Student: The target is a Retrotransposon Copia-like N-terminal domain-containing protein from rosids.

Target sequence: MSGGEDLPKKPTAPKDTFSSETDSSTSPFYLHHSDSPGIVLVTQPLTGDNYPSWNRAMTMALEAKNKLGFVDGTINEPTSNSTLFTIWSRCNSMVLSWILNALSKDIANSVVFMKTACNVWINLKDRFSQFNAPWIFEI

Starting minibinder sequence: VLSPRRKKAKADLVDFVRSLIDAQGGENDPAFRKVFEQLVSRPDALLEEAEEDEDEDEDAEEEALRRLGELRLEAIQAIVDVIRAD

Co-folded model of the target and the binder:
Amino acid sequence: MSGGEDLPKKPTAPKDTFSSETDSSTSPFYLHHSDSPGIVLVTQPLTGDNYPSWNRAMTMALEAKNKLGFVDGTINEPTSNSTLFTIWSRCNSMVLSWILNALSKDIANSVVFMKTACNVWINLKDRFSQFNAPWIFEI
Amino acid sequence: VLSPRRKKAKADLVDFVRSLIDAQGGENDPAFRKVFEQLVSRPDALLEEAEEDEDEDEDAEEEALRRLGELRLEAIQAIVDVIRAD
């Protein structure tokens, strides 16, 4: 009788089903039962030289979780005291935890002061996009 | 008296941990409460230790803030450990 306390979950938990409501699962503020701060979204942490592949993988993963809006500036932090702020904060903290888990230790330490996932995302882009040479023809 | 940056960093850590636990539906779970209490009490020790040196030394203040940031990484792992124990 040890062990497997993770027997198949009872079907009585609507949070376990991804088909309970299309509206609930399509909201960017919805947190699926599987949305844990410990999940691994990318196979290699950001180390600097791998920003293009890291960014692509992380972007795809965040889009699959319907959370890209928390880093691309389309879902802004609500004003203080708004009824939406608590819900936003839960999502922001979850996305931030995923990004922090996806960074090498030195890079994670350099952004630990930042409160929002969007600010971290912009910081990483500014620092690690290898170059913006949008025009070779302007020489 | 704590520096404004360290005081803010502690508040941000507390909010971060609370938000993650709330996102797991764990605000009333004793295991998550224990994690919260243990993580929240550790910044006070770090801040007290650093206060003597860091009023004049930017490198020491940055080190204290870095150690506070590492607690975010520890918080994520501690919360994950509670989730997986279930």

Tutor: Every structure and outcome here is predicted by a model, and none is measured in an experiment.

Student: The first design carries F16T. In the binder's first helix, F16 rests against target S93 and L96. What happens with threonine?

Tutor: It ranks worse than the starting design, which remains the parent sequence, the best so far. No reliable binding arrangement emerges. A small, branched threonine probably cannot cover the surface that the aromatic ring does.

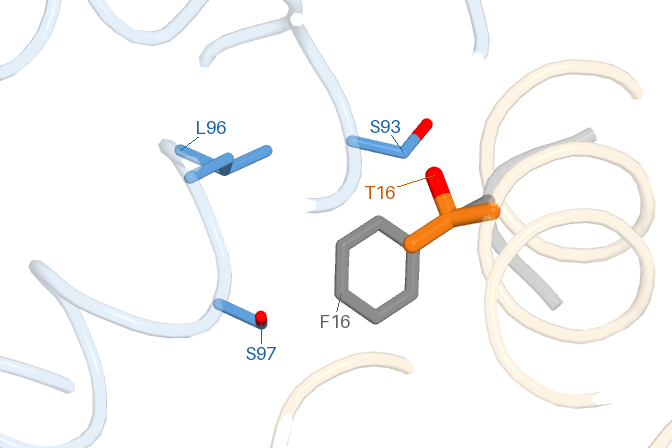
F16T is shown near target S93, L96 and S97, with the old side chain gray, the new one orange and target residues blue. These views use one predicted model apiece and draw its polar contacts as dashes; the text counts only contacts that most of the models share.

Student: What about K8R, in the same helix? K8 has no consistent contact with the target.

Tutor: The substitution is predicted to be neutral and is not kept. Arginine finds no lasting partner either, so exchanging these positive side chains seems to matter little.

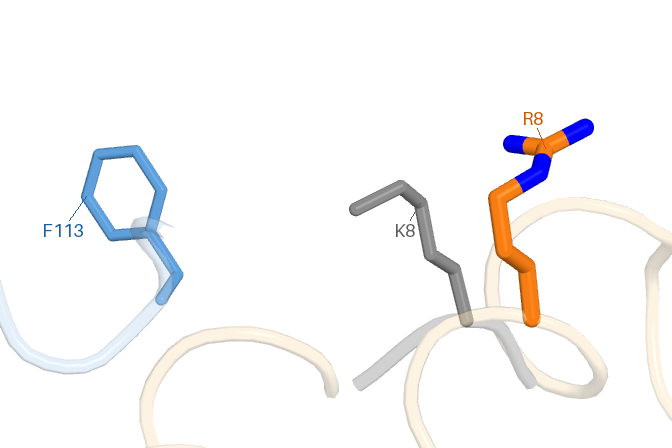
K8R is shown with target F113.

Student: In the binder's fourth helix, R72 hydrogen-bonds to the backbone of target V112 and M114. How does R72N fare?

Tutor: Predicted binding is far weaker, and the binder's placement becomes uncertain. Asparagine can donate hydrogen bonds, but it is probably too short to reach that target loop.

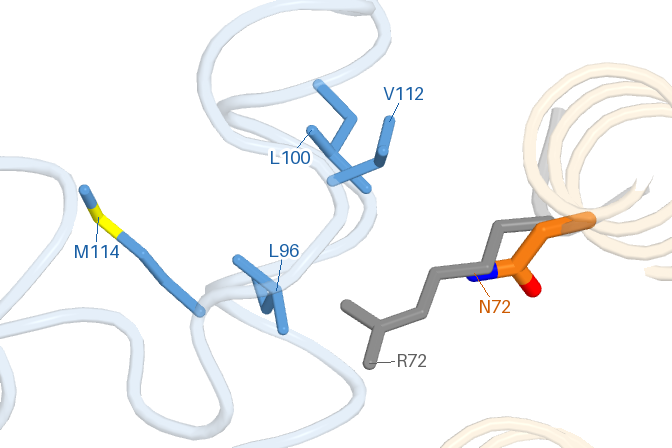
R72N is shown with target L96, L100, V112 and M114.

Student: Next, F16M comes with I76N. F16 contacts target S93 and L96, while I76, in the fourth helix, lies against target S97 and L100.

Tutor: This design is far inferior by the score, with no dependable complex. Losing the ring and putting a polar amide beside a target leucine could both spoil hydrophobic packing, but their effects cannot be separated.

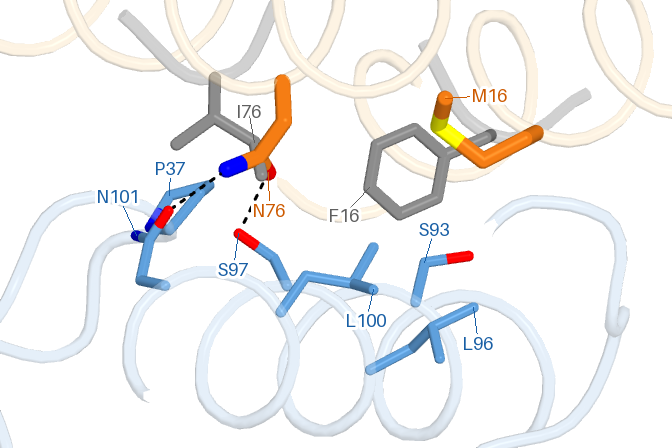
F16M and I76N are shown with target residues including S93, L96, S97 and L100.

Student: How about R72A, again replacing the arginine that bonds to the target backbone at V112 and M114?

Tutor: It ranks worse, though by less than R72N, and its position on the target is unresolved. Alanine's side chain cannot make those bonds. Why asparagine costs more is not apparent from the contacts.

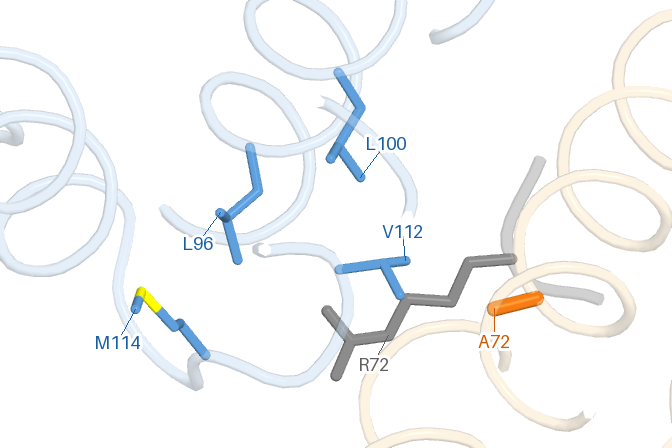
R72A is shown with target L96, L100, V112 and M114.

Student: And F16Q, which puts glutamine where the ring meets target S93 and L96?

Tutor: That is predicted to be strongly deleterious, leaving no clear binding mode. A flexible, polar side chain is likely a poor stand-in for a flat, nonpolar face against target L96.

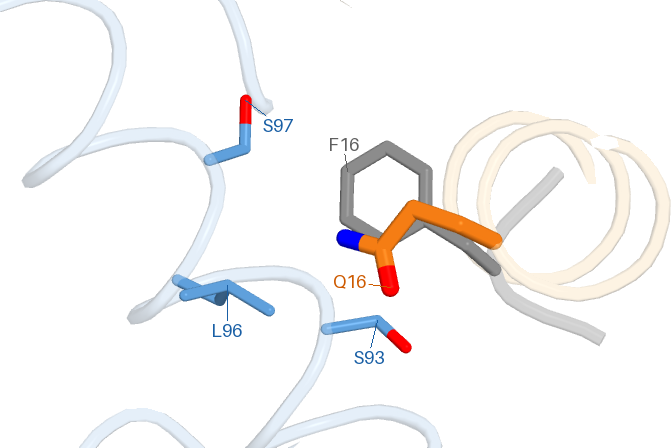
F16Q is shown beside target S93, L96 and S97.

Student: R66T and I79V come together in the fourth helix. R66 only grazes target N109, and I79 just brushes target P37.

Tutor: Predicted binding is weaker, and no new contacts can be assigned. Both side chains get shorter, but such faint original contacts do not explain the drop.

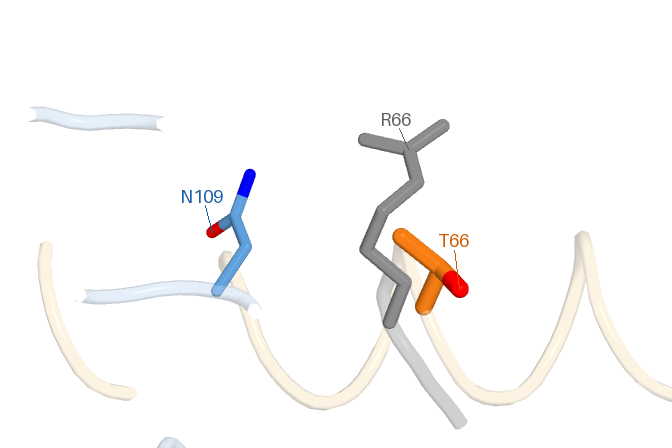
R66T is shown with target N109.

Student: What of A23D with R72V? A23, in the first helix, lightly touches target L31, R90 and M94, and R72 has its bonds to the target backbone.

Tutor: The pair ranks far worse and yields no trustworthy arrangement. Valine cannot replace arginine's hydrogen bonds, and aspartate may be awkward near the target's nonpolar L31 and M94, despite the positive R90. Either could contribute.

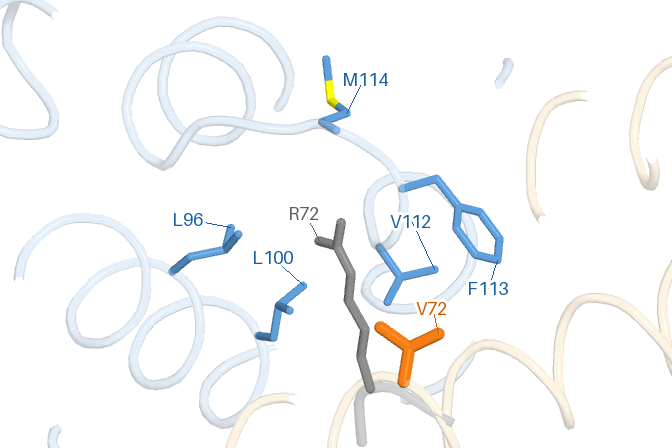
R72V is shown with target L96, L100, V112, F113 and M114.

Student: Another design combines L65K and E70S in the fourth helix. L65 has no regular target partner, and E70 skims target N109.

Tutor: It is inferior by the score, and the model cannot place it with confidence. The old contacts offer no clear reason.

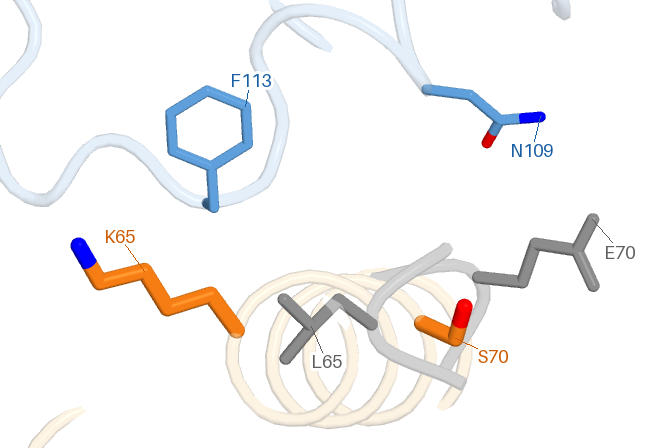
L65K and E70S are shown with target N109 and F113.

Student: How do S19Q and D86Y do? S19, in the first helix, makes slight contact with target S89, R90 and S93. D86, at the binder's tail, has no persistent contact.

Tutor: Together they are predicted to be deleterious, with an uncertain interface. Glutamine might be too long for the space at position 19, but the tyrosine could also be responsible.

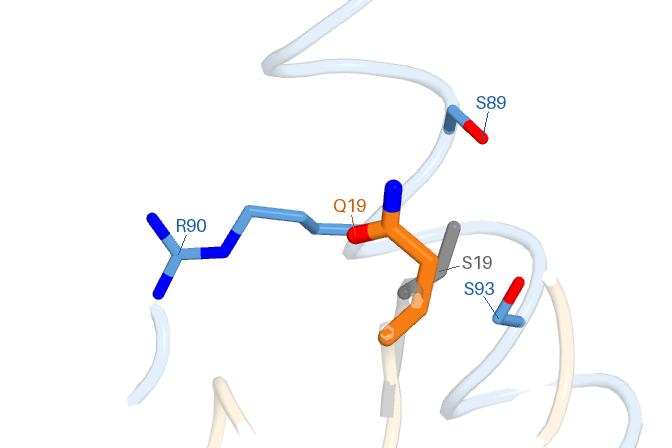
S19Q is shown near target S89, R90 and S93.

Student: L20, in the first helix, nestles against target P37, S93 and S97. What does L20M do?

Tutor: Predicted binding is much weaker, and no convincing complex forms in the model. Methionine is also hydrophobic, which suggests that this spot depends on leucine's branched shape.

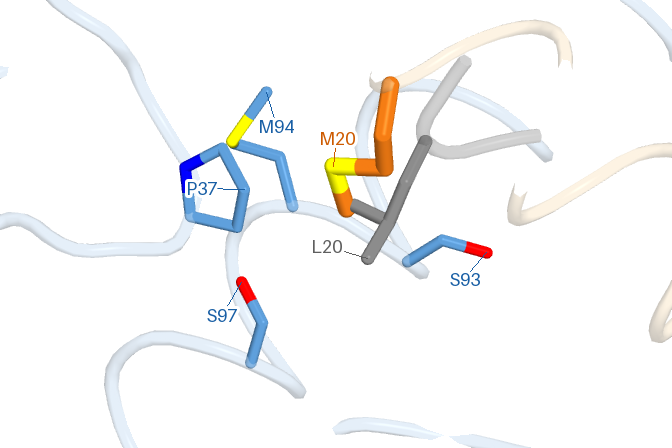
L20M is shown among target P37, S93, M94 and S97.

Student: Then L73I with V80L, in the fourth helix? L73 sits against target L100 and A108, and V80 against target P37 and G38.

Tutor: The design ranks worse, without a reliable placement, so the parent sequence is still the starting one. Moving a branch at 73 or adding bulk at 80 may upset a close fit, even though both stay nonpolar.

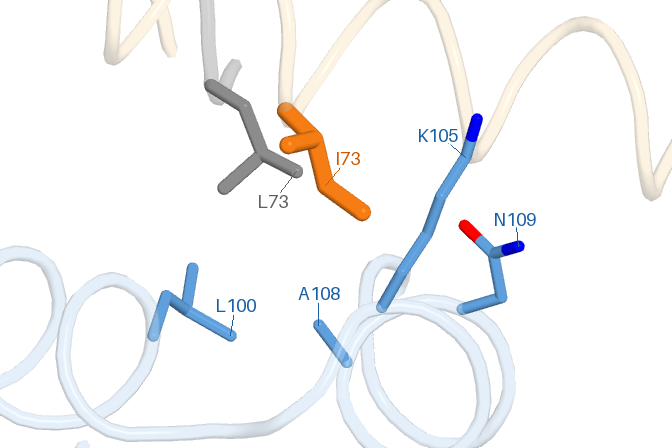
L73I is shown with target L100, K105, A108 and N109.

Student: What about S19N, at the serine that just reaches target S89, R90 and S93?

Tutor: It is far superior by the score and becomes the parent sequence. N19 hydrogen-bonds to the backbone and side chain of target S89 and to S93, while resting against R90 and S93. Its amide seems to have the reach and geometry to turn a marginal contact into a polar anchor. The longer glutamine came with another substitution, so that comparison is only suggestive.

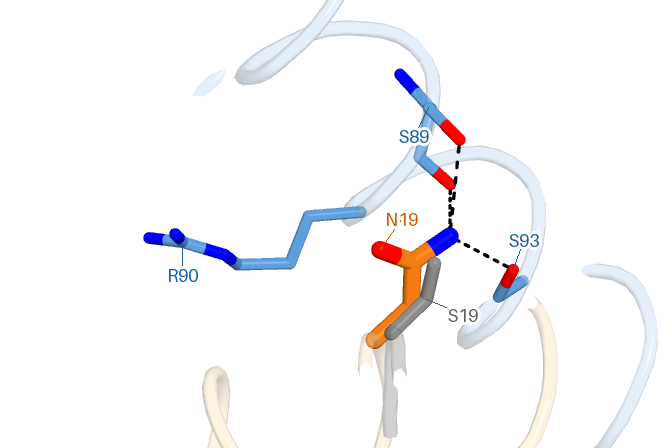
S19N is shown near target S89, R90 and S93.

Student: With N19 in place, how does A11E fare? A11 is in the first helix and has no consistent target contact.

Tutor: It ranks about the same and is not carried forward. Glutamate does not engage the target either, which is probably why the added charge is tolerated.

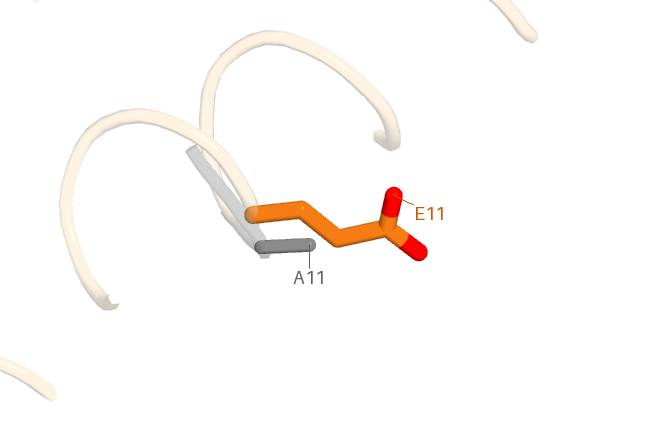
A11E is shown, with no target residue close enough to draw.

Student: Now F16H with L20N. In this parent sequence, F16 contacts target S93, L96 and S97, and L20 contacts target P37, S93, M94 and S97.

Tutor: Predicted binding is far weaker, with no well-defined interface. Making both neighbors more polar likely breaks up a shared hydrophobic patch, although the share of each is unknown.

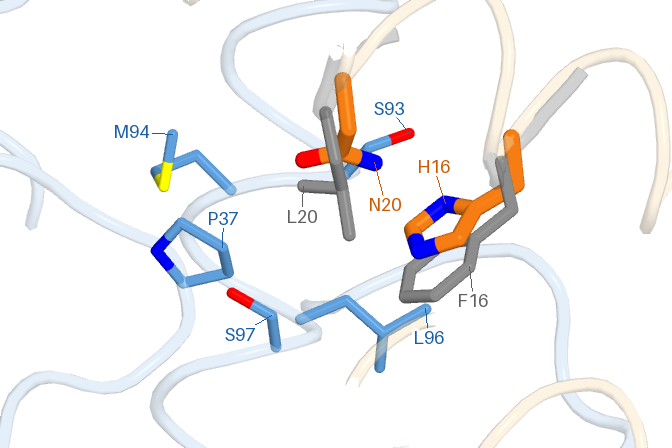
F16H and L20N are shown with target P37, S93, M94, L96 and S97.

Student: Binder K8 now lies near target K115, another positive charge. What happens with K8N?

Tutor: It is predicted to be neutral, so the parent sequence keeps K8. Asparagine removes the pairing of like charges and makes no steady contact, suggesting that any repulsion there is minor.

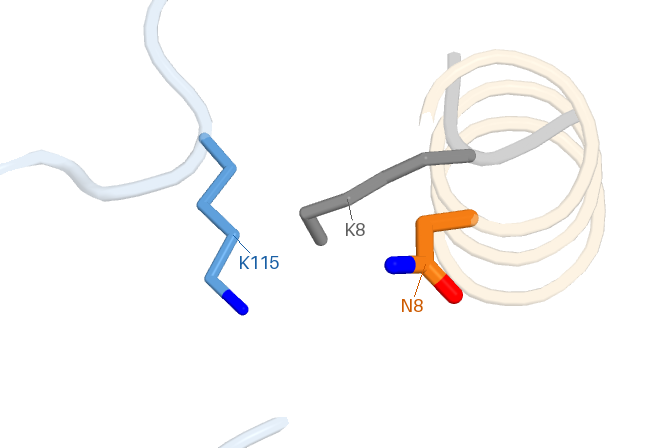
K8N is shown with target K115.

Student: And F16S, replacing the ring that lies on target S93, L96 and S97?

Tutor: That design ranks far worse and cannot be placed reliably. Serine presumably leaves that surface uncovered, and having N19 does not make up for it.

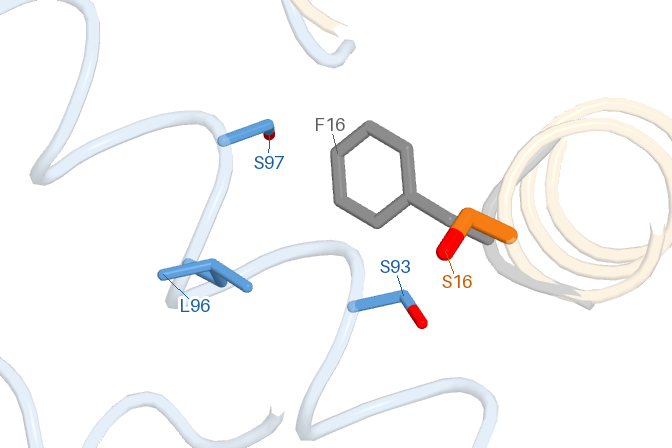
F16S is shown beside target S93, L96 and S97.

Student: What about D12N with L73R? D12, in the first helix, leans on target K115, while L73 contacts target L100, A108 and V112.

Tutor: Predicted binding is far stronger, and both substitutions are kept. N12 still rests on target K115, R73 now lies against target K105, and the binder shifts. Binder R5 and A9 gain contact with target F113, and binder L65 with target V112. Binder K8 is no longer close to target K115, while hydrogen bonds from N19 to target S89 and from R72 to the target M114 backbone are lost.

The gain may come from broader packing along the target loop at V112 and F113. Charge attraction does not explain it, since R73 and target K105 are both positive, and neither substitution can be credited alone.

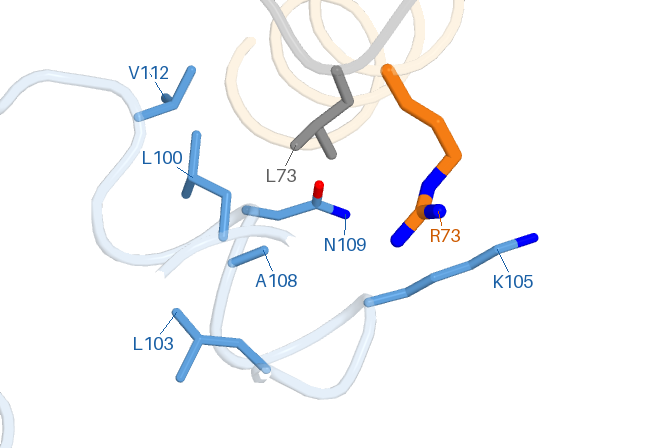
L73R is shown with target residues including L100, K105, A108 and V112.

Student: Which design is best overall?

Tutor: The one carrying D12N, S19N and L73R, which ranks far better than the start and has a confidently predicted interface.

Final sequence: VLSPRRKKAKANLVDFVRNLIDAQGGENDPAFRKVFEQLVSRPDALLEEAEEDEDEDEDAEEEALRRLGELRREAIQAIVDVIRAD

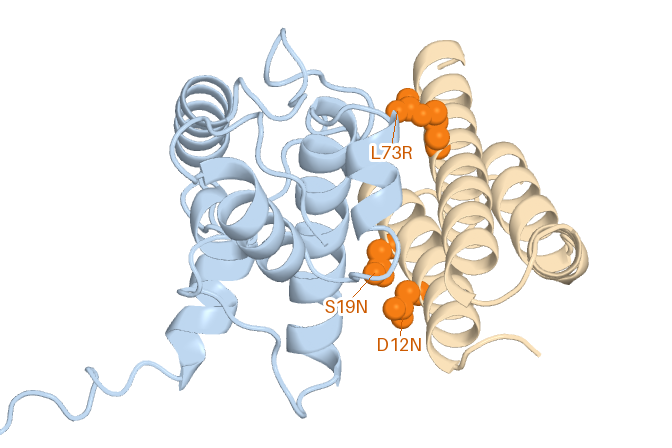
The whole final complex is shown with the target pale blue, the binder pale orange and the side chains from D12N, S19N and L73R as orange spheres.

Student: So what does this target want from a binder?

Tutor: The predictions favor a closely fitted hydrophobic center with polar contacts around it. On the binder's first helix, that means phenylalanine at 16 and leucine at 20 against the target helix around S93 to S97, and asparagine at 19 to hydrogen-bond with target S93. Nearby, binder D22 meets target R90, and Q24 bonds to the target D35 backbone, though neither is varied here.

On the fourth helix, they favor arginine at 72, a long hydrogen-bond donor that ends up against target L100 and V112 and bonded to the backbone of target A108. Binder V80 and I83 supply nonpolar cover for target P37. N12 and R73 are favored as a pair, in an arrangement where binder R5, A9, L65 and L68 gather around target V112 and F113.

The predictions argue against small or polar residues at 16, methionine at 20 and short side chains at 72. A polar residue at 76 or a larger one at 80 is suspect only from paired substitutions. The changes at 8 and 11, which form no steady target contacts, offer no predicted gain.